Biochemist: Which surface of the target does the binder cover?

Structural biologist: A largely hydrophobic stretch of beta strands and adjoining loops on a CN hydrolase domain-containing protein from Clostridia. The binder, a 71-residue minibinder, pairs its own strands with the target's. Every structure and binding effect here comes from computation, not measurement.

Biochemist: The target sequence is: MNGITVGIRICFEVRFPEYFRELYCQNTDLNVILFYDVSDNNDTDRYNLLKTHLQTRAVENICPILSVSSIAPFQTASTMFVGKSGQIIIECNRNHENLMVCSF

The starting binder is: MPHEILVEQIRRSEPLDDDDEELVVDEDGVEVRRGSDGSRATFSTYDDDGSVSRAYVTLDDVRVVPVRRFR

The binder's Val64, in its sixth strand, touches the target's Ile8. What would you anticipate from Val64→Phe?

Structural biologist: A predicted improvement, making this the running best. The ring reaches the target's Val6 as well as Ile8, probably burying more hydrophobic surface.

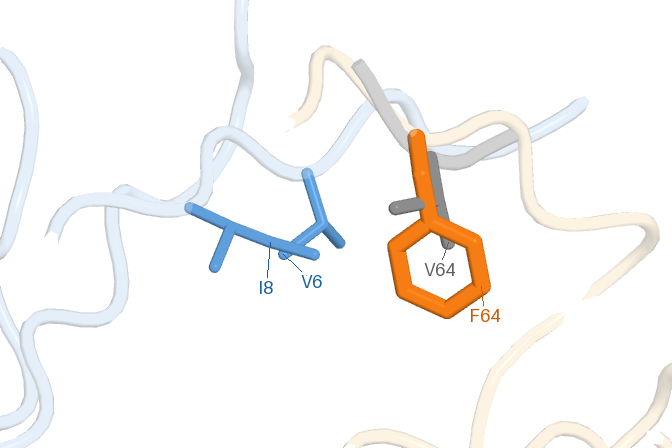
Val64→Phe beside the target's Val6 and Ile8, with the old side chain gray, the new one orange and target residues blue. Here and below, any dashes link polar atoms that lie close in one sampled model; the discussion ignores those that don't recur across predictions.

Biochemist: Nearby, Arg63 makes backbone hydrogen bonds with the target's Ile4 and Val6 and touches Thr5. Is binding worse or better with Arg63→Met?

Structural biologist: Worse, in the prediction. The backbone bonds survive but the Thr5 contact goes, suggesting that the side chain contributes too.

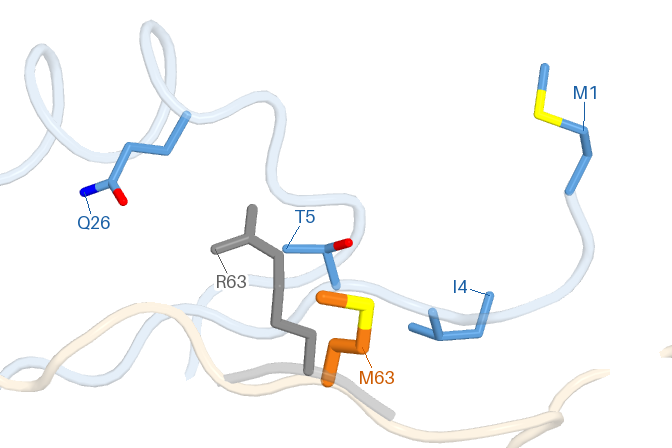
Arg63→Met with the target's Ile4, Thr5 and Gln26.

Biochemist: Asp47, in the fourth strand, rests against the target's Ala72. Would Asp47→Leu disrupt binding?

Structural biologist: Yes, predicted binding suffers. Leucine adds contacts with the target's Tyr36, Val38 and Ser70, but a bulky hydrophobic group may fit poorly beside these partly polar loops.

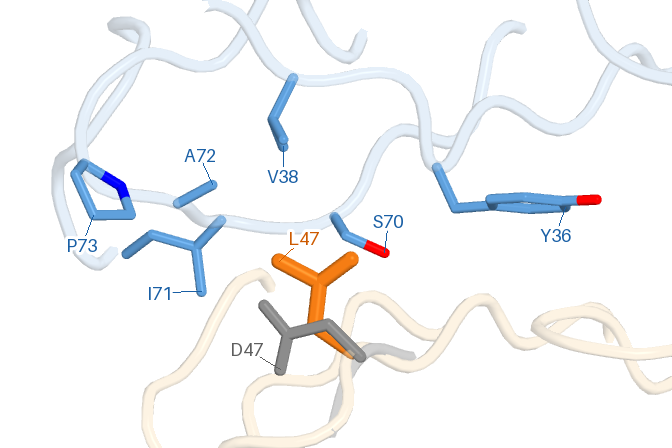
Asp47→Leu with the target's Tyr36, Val38, Ser70 and Ala72.

Biochemist: Glu4 and Ser51 only graze the target, while the loop residue Arg11 touches its Ile71 and hydrogen-bonds to Asn95 and Glu97. Would a variant with Glu4→Gln, Arg11→His and Ser51→Thr lose grip?

Structural biologist: Yes, its modelled grip loosens. Gln4 meets the target's Val101 and Thr51 meets Ile71, but His11 keeps only Glu97. Losing arginine's reach could be responsible, though the mutations aren't separated.

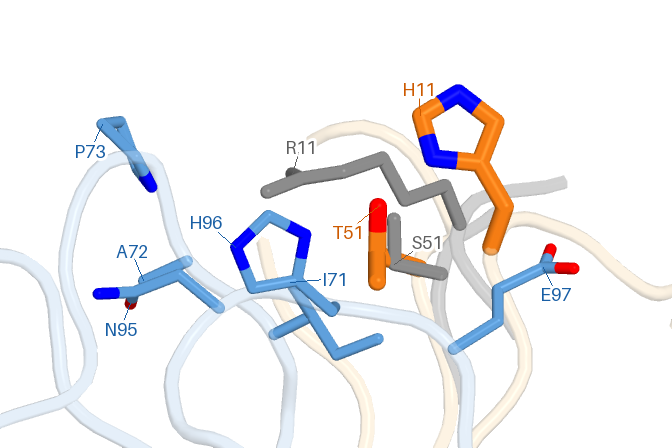
Arg11→His and Ser51→Thr with the target's Ile71, Asn95 and Glu97.

Biochemist: Phe43, in the fourth strand, lies against the target's Val6, Ile8 and Val32. What do you expect from Phe43→Val?

Structural biologist: A large predicted decline. Valine gives up those partners and touches only the target's Leu34. It is probably too small to fill the ring's space.

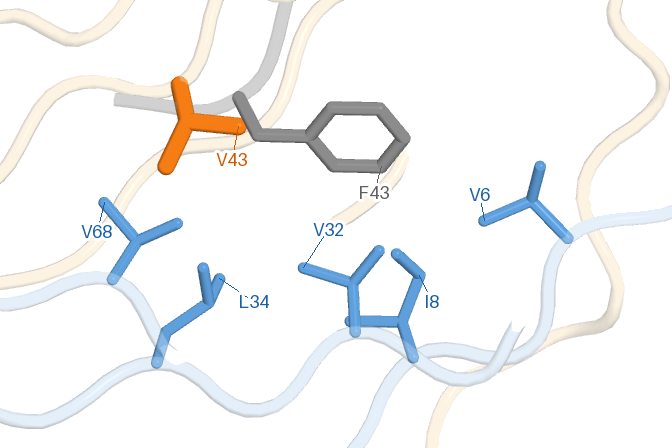
Phe43→Val with the target's Val6, Ile8, Val32 and Leu34.

Biochemist: At that same hydrophobic patch, is binding worse or better with Phe43→Tyr?

Structural biologist: Predicted to be worse, though less severely than with valine. Tyrosine also trades those partners for Leu34. A ring alone seems insufficient, perhaps because the hydroxyl is unwelcome among nonpolar side chains.

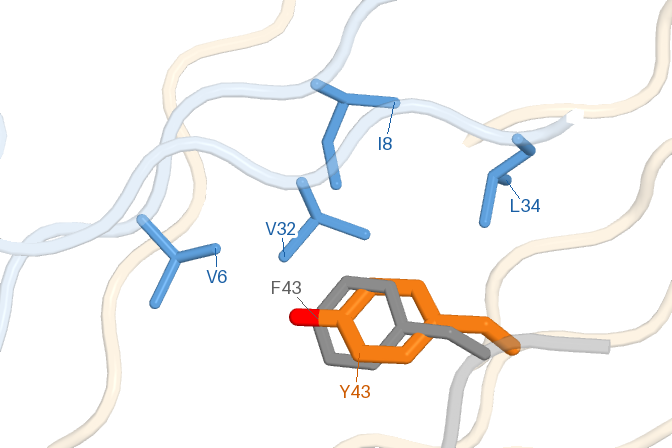
Phe43→Tyr with the target's Val6, Ile8, Val32 and Leu34.

Biochemist: Ser51, in the fifth strand, brushes the target's Ile71 and Ala72. Would Ser51→Pro disrupt binding?

Structural biologist: Yes, severely, according to the prediction. Proline makes no lasting target contact, and the binder's Thr45 and Asp47 lose interactions. With its constrained backbone and missing amide hydrogen, it may distort the strand.

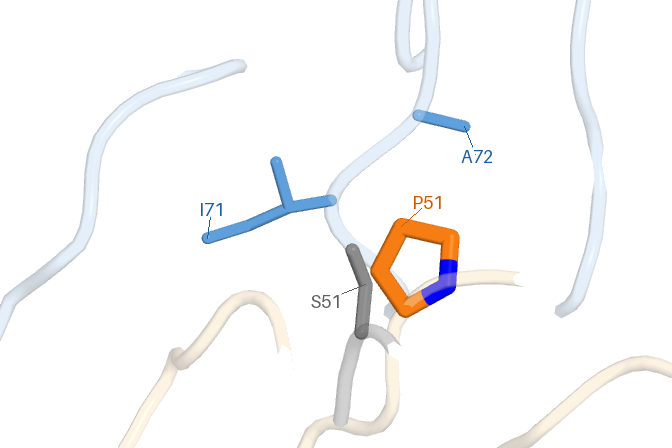
Ser51→Pro with the target's Ile71 and Ala72.

Biochemist: Leu59 sits in a loop, touching the target's Ile4. Would the Leu59→Ser variant lose grip?

Structural biologist: No, its computed grip tightens, and it becomes the running best. Serine keeps Ile4 and adds a hydrogen bond to the backbone of the target's Asn2, which may help secure that end of the chain.

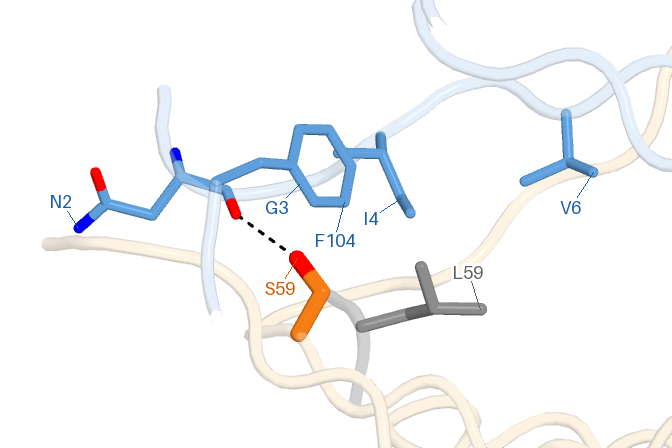
Leu59→Ser with the target's Asn2, Gly3 and Ile4.

Biochemist: In the first strand, Leu6 touches the target's Leu99 and Val101. Ile10 and the loop residue Asp28 make only glancing contact. What would you anticipate from Leu6→Ile, Ile10→Leu and Asp28→Asn?

Structural biologist: Essentially no predicted change, so the running best stands. Ile6 keeps only Val101, Leu10 stays peripheral, and Asn28 meets the target's Tyr36. These conservative swaps may matter little, or offset one another.

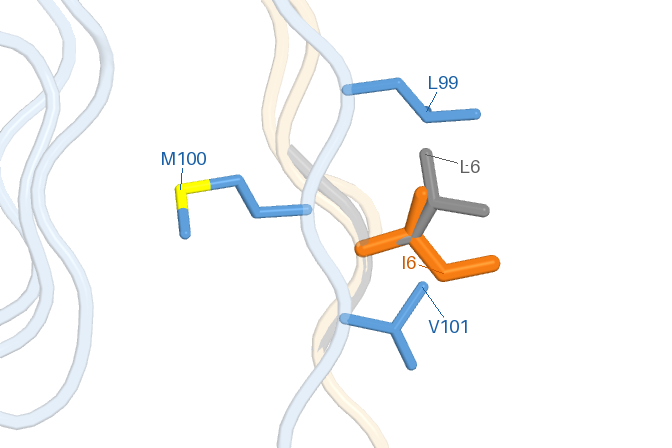
Leu6→Ile with the target's Leu99, Met100 and Val101.

Biochemist: Gln9 hydrogen-bonds to the target's Gln75, Thr79, Asn93, His96 and Asn98. Phe43 covers its hydrophobic patch, and Arg69 touches the target's Ile10 and forms a salt bridge with Glu13. Is binding worse or better with Gln9→Arg, Phe43→His and Arg69→Val?

Structural biologist: Worse, as modelled. Arg9 keeps much of the network but loses Gln75, His43 holds only Val32, and Val69 loses contact. The earlier changes at 43 make histidine a suspect, but any of these could contribute.

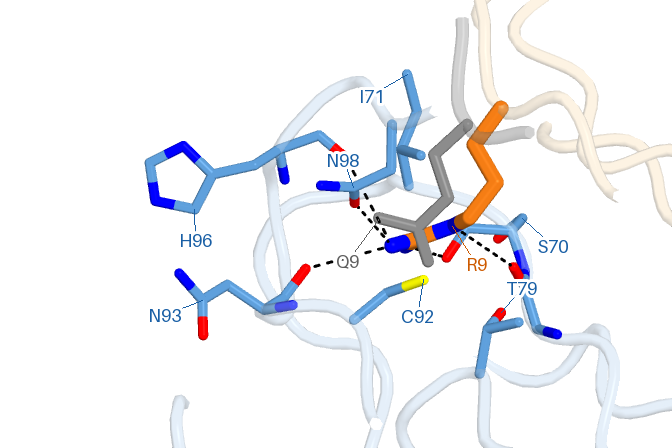
Gln9→Arg with the target's Ser70, Thr79, Asn93, His96 and Asn98.

Biochemist: In the running best, Asp47 touches the target's Ala72 and hydrogen-bonds to its backbone. Would Asp47→Ala disrupt binding?

Structural biologist: No, predicted binding looks undisturbed, though the mutation isn't kept. Alanine retains the contact without the bond. The carboxylate seems dispensable, so leucine's problem was more likely its bulk.

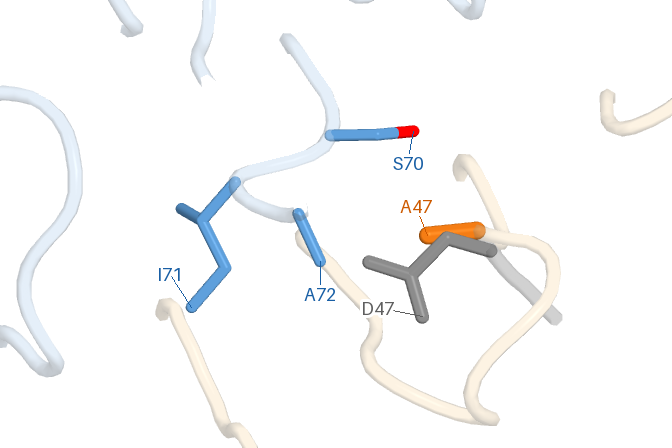
Asp47→Ala with the target's Ser70, Ile71 and Ala72.

Biochemist: Val30 touches the target's Ile10, Leu34 and Tyr36, and Val62 touches Ile4. Thr45, in the fourth strand, meets its Leu34, Val68 and Ser70, hydrogen-bonding to the Ser70 backbone. Would Val30→Phe, Thr45→Met and Val62→Tyr together cost grip?

Structural biologist: Yes, the predicted grip loosens. Phe30 adds the target's Cys11 and Phe35, Met45 adds Phe35 and Ser69 but loses the hydrogen bond, and Tyr62 stays on Ile4. Together, the larger side chains may crowd the interface.

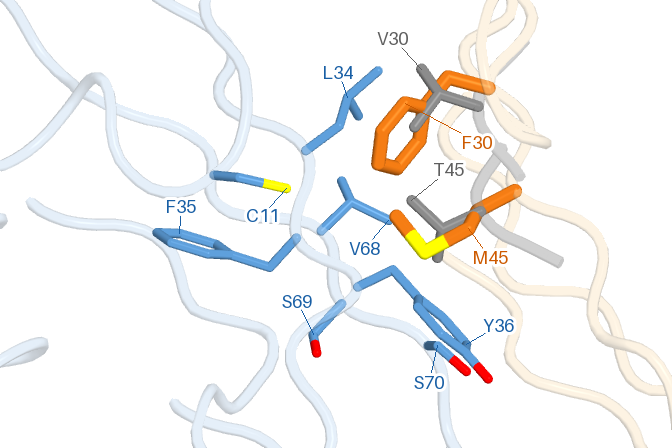
Thr45→Met and Val30→Phe with the target's Cys11, Leu34, Phe35 and Ser69.

Biochemist: Ser53, in the fifth strand, hydrogen-bonds to the backbone of the target's Ser69. What would Ser53→Ala do?

Structural biologist: Essentially nothing to predicted binding, so serine stays. Alanine still touches Ser69, and the lost bond apparently adds little.

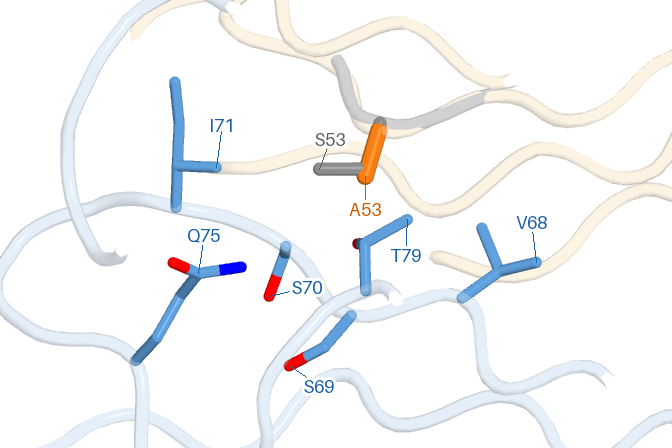
Ser53→Ala with the target's Val68, Ser69 and Ser70.

Biochemist: Glu4, in the first strand, skims the target's Val101, Cys102 and Ser103. Is binding worse or better with Glu4→Leu?

Structural biologist: Neither; the prediction is about unchanged, and glutamate stays. Leucine settles against Val101, perhaps too peripherally to help.

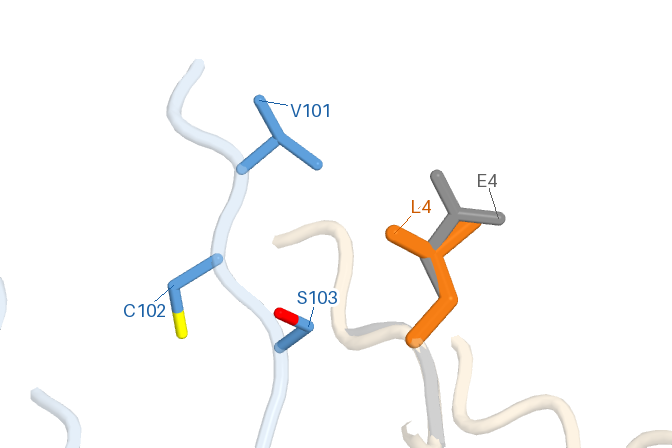
Glu4→Leu with the target's Val101, Cys102 and Ser103.

Biochemist: Along that strand, Leu6 contacts the target's Leu99 and Val101, while Glu8 and Ile10 hardly reach the target. Would Leu6→Ile, Glu8→Val and Ile10→Leu disrupt binding?

Structural biologist: No, modelled binding holds steady, and the running best stands. Ile6 again keeps only Val101, and the others remain marginal. These even-numbered side chains probably point away from the main interface.

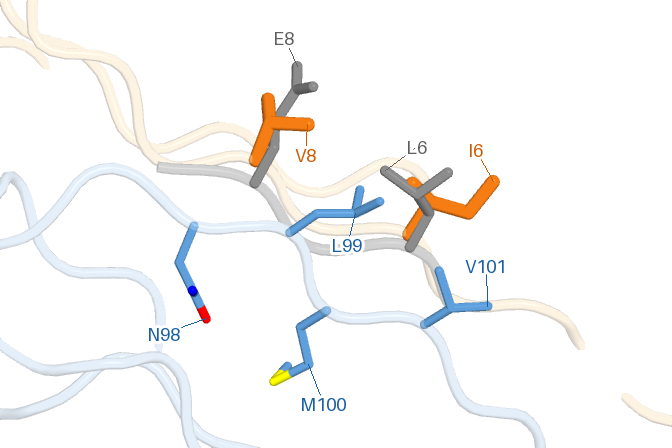
Leu6→Ile and Glu8→Val with the target's Asn98, Leu99 and Val101.

Biochemist: Phe43 sits on the target's Val6, Ile8 and Val32, Ser59 bonds to its Asn2, and Arg68 forms a salt bridge with its Glu22. Would a variant with Phe43→Tyr, Ser59→Leu and Arg68→Leu lose grip?

Structural biologist: Yes, its computed grip loosens greatly. Tyr43 shifts to Leu34, and both the Asn2 bond and the salt bridge vanish. Tyr43 and Leu59 each fared worse in single comparisons, so the penalties may add up. Arg68's share is unknown.

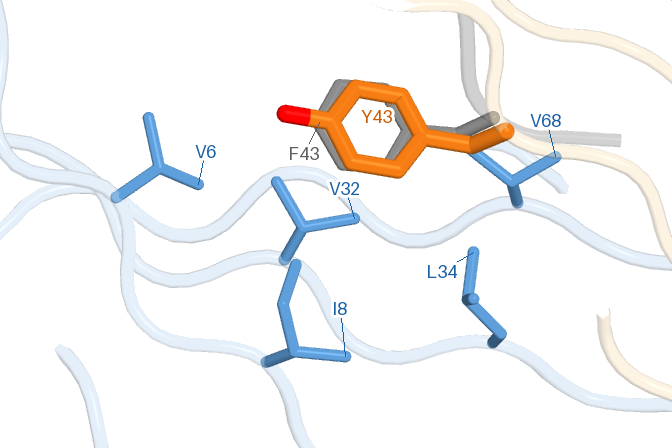
Phe43→Tyr with the target's Val6, Ile8, Val32 and Leu34.

Biochemist: Thr45 lies among the target's Leu34, Val68 and Ser70. What would you anticipate from Thr45→Trp alone?

Structural biologist: A predicted decline. Tryptophan touches the target's Phe35 and hydrogen-bonds to its backbone, but loses Val68 and the bond to Ser70. The indole is probably too large for this site.

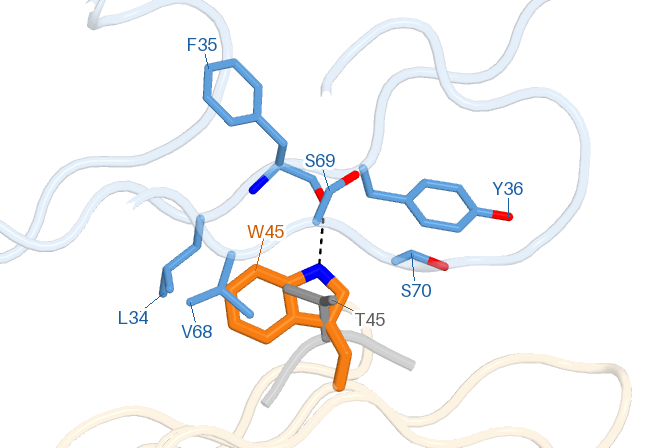
Thr45→Trp with the target's Leu34, Phe35, Val68 and Ser70.

Biochemist: Leu6 still rests on the target's Leu99 and Val101. Is binding worse or better with Leu6→Phe?

Structural biologist: Neither, by prediction, so leucine stays. Phenylalanine keeps only Leu99, and the position seems to tolerate different hydrophobic shapes.

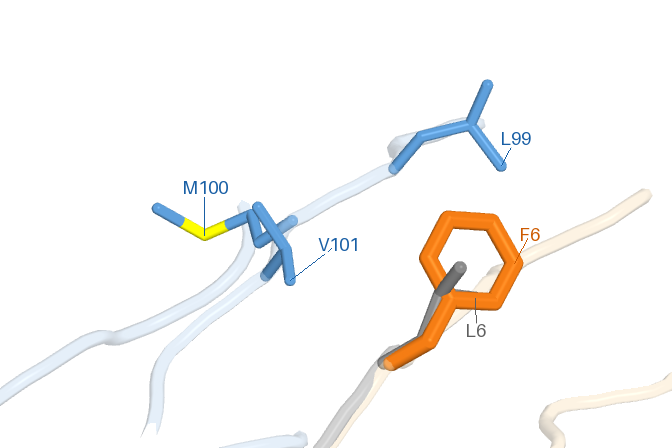
Leu6→Phe with the target's Leu99, Met100 and Val101.

Biochemist: Met1 and Ile10 scarcely contact the target, while Thr45 has its Leu34, Val68 and Ser70 contacts and its hydrogen bond. Would Met1→Gly, Ile10→Leu and Thr45→Val disrupt binding?

Structural biologist: No, they enhance predicted binding, and all are carried forward. Gly1 and Leu10 remain marginal. Val45 loses the bond but keeps those contacts and adds the target's Tyr36. Swapping a hydroxyl for a methyl at similar size plausibly suits this site, though no variant isolates that mutation.

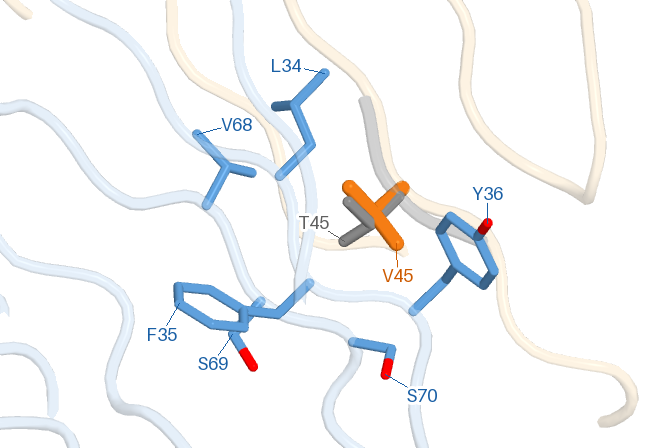
Thr45→Val with the target's Leu34, Tyr36, Val68 and Ser70.

Biochemist: Which design is best overall?

Structural biologist: That one, carrying Met1→Gly, Ile10→Leu, Thr45→Val, Leu59→Ser and Val64→Phe. It is predicted to bind far better than the start, with a confidently modelled interface. Its sequence is: GPHEILVEQLRRSEPLDDDDEELVVDEDGVEVRRGSDGSRATFSVYDDDGSVSRAYVTSDDVRFVPVRRFR

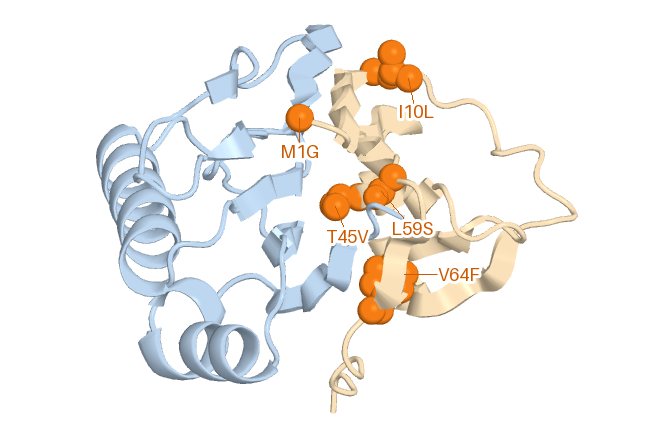
The final complex, with the target pale blue, the binder pale orange and side chains that differ from the start as orange spheres.

Biochemist: So what does this target want from a binder?

Structural biologist: The predictions favor strand pairing on both flanks of a hydrophobic center. The binder's His3, Ile5, Val7 and Gln9 pair with the target's C-terminal strand, with Gln9 also making a polar network, while Asp61, Arg63 and Val65 pair with its N-terminal strand.

Between them, the predictions favor phenylalanine at binder positions 43 and 64, around the target's Ile8, and probably a compact side chain such as valine at 45. At the edges, they favor serine at 59, arginine over methionine at 63, and a small residue at 47. Positions 4, 6, 8, 10 and 53 look tolerant of the changes tried.

They argue against shrinking Phe43 or making it more polar, adding bulk at 45 or 47, and putting proline at 51. Extra contacts alone don't ensure better predicted binding; the side chain apparently has to fit the space.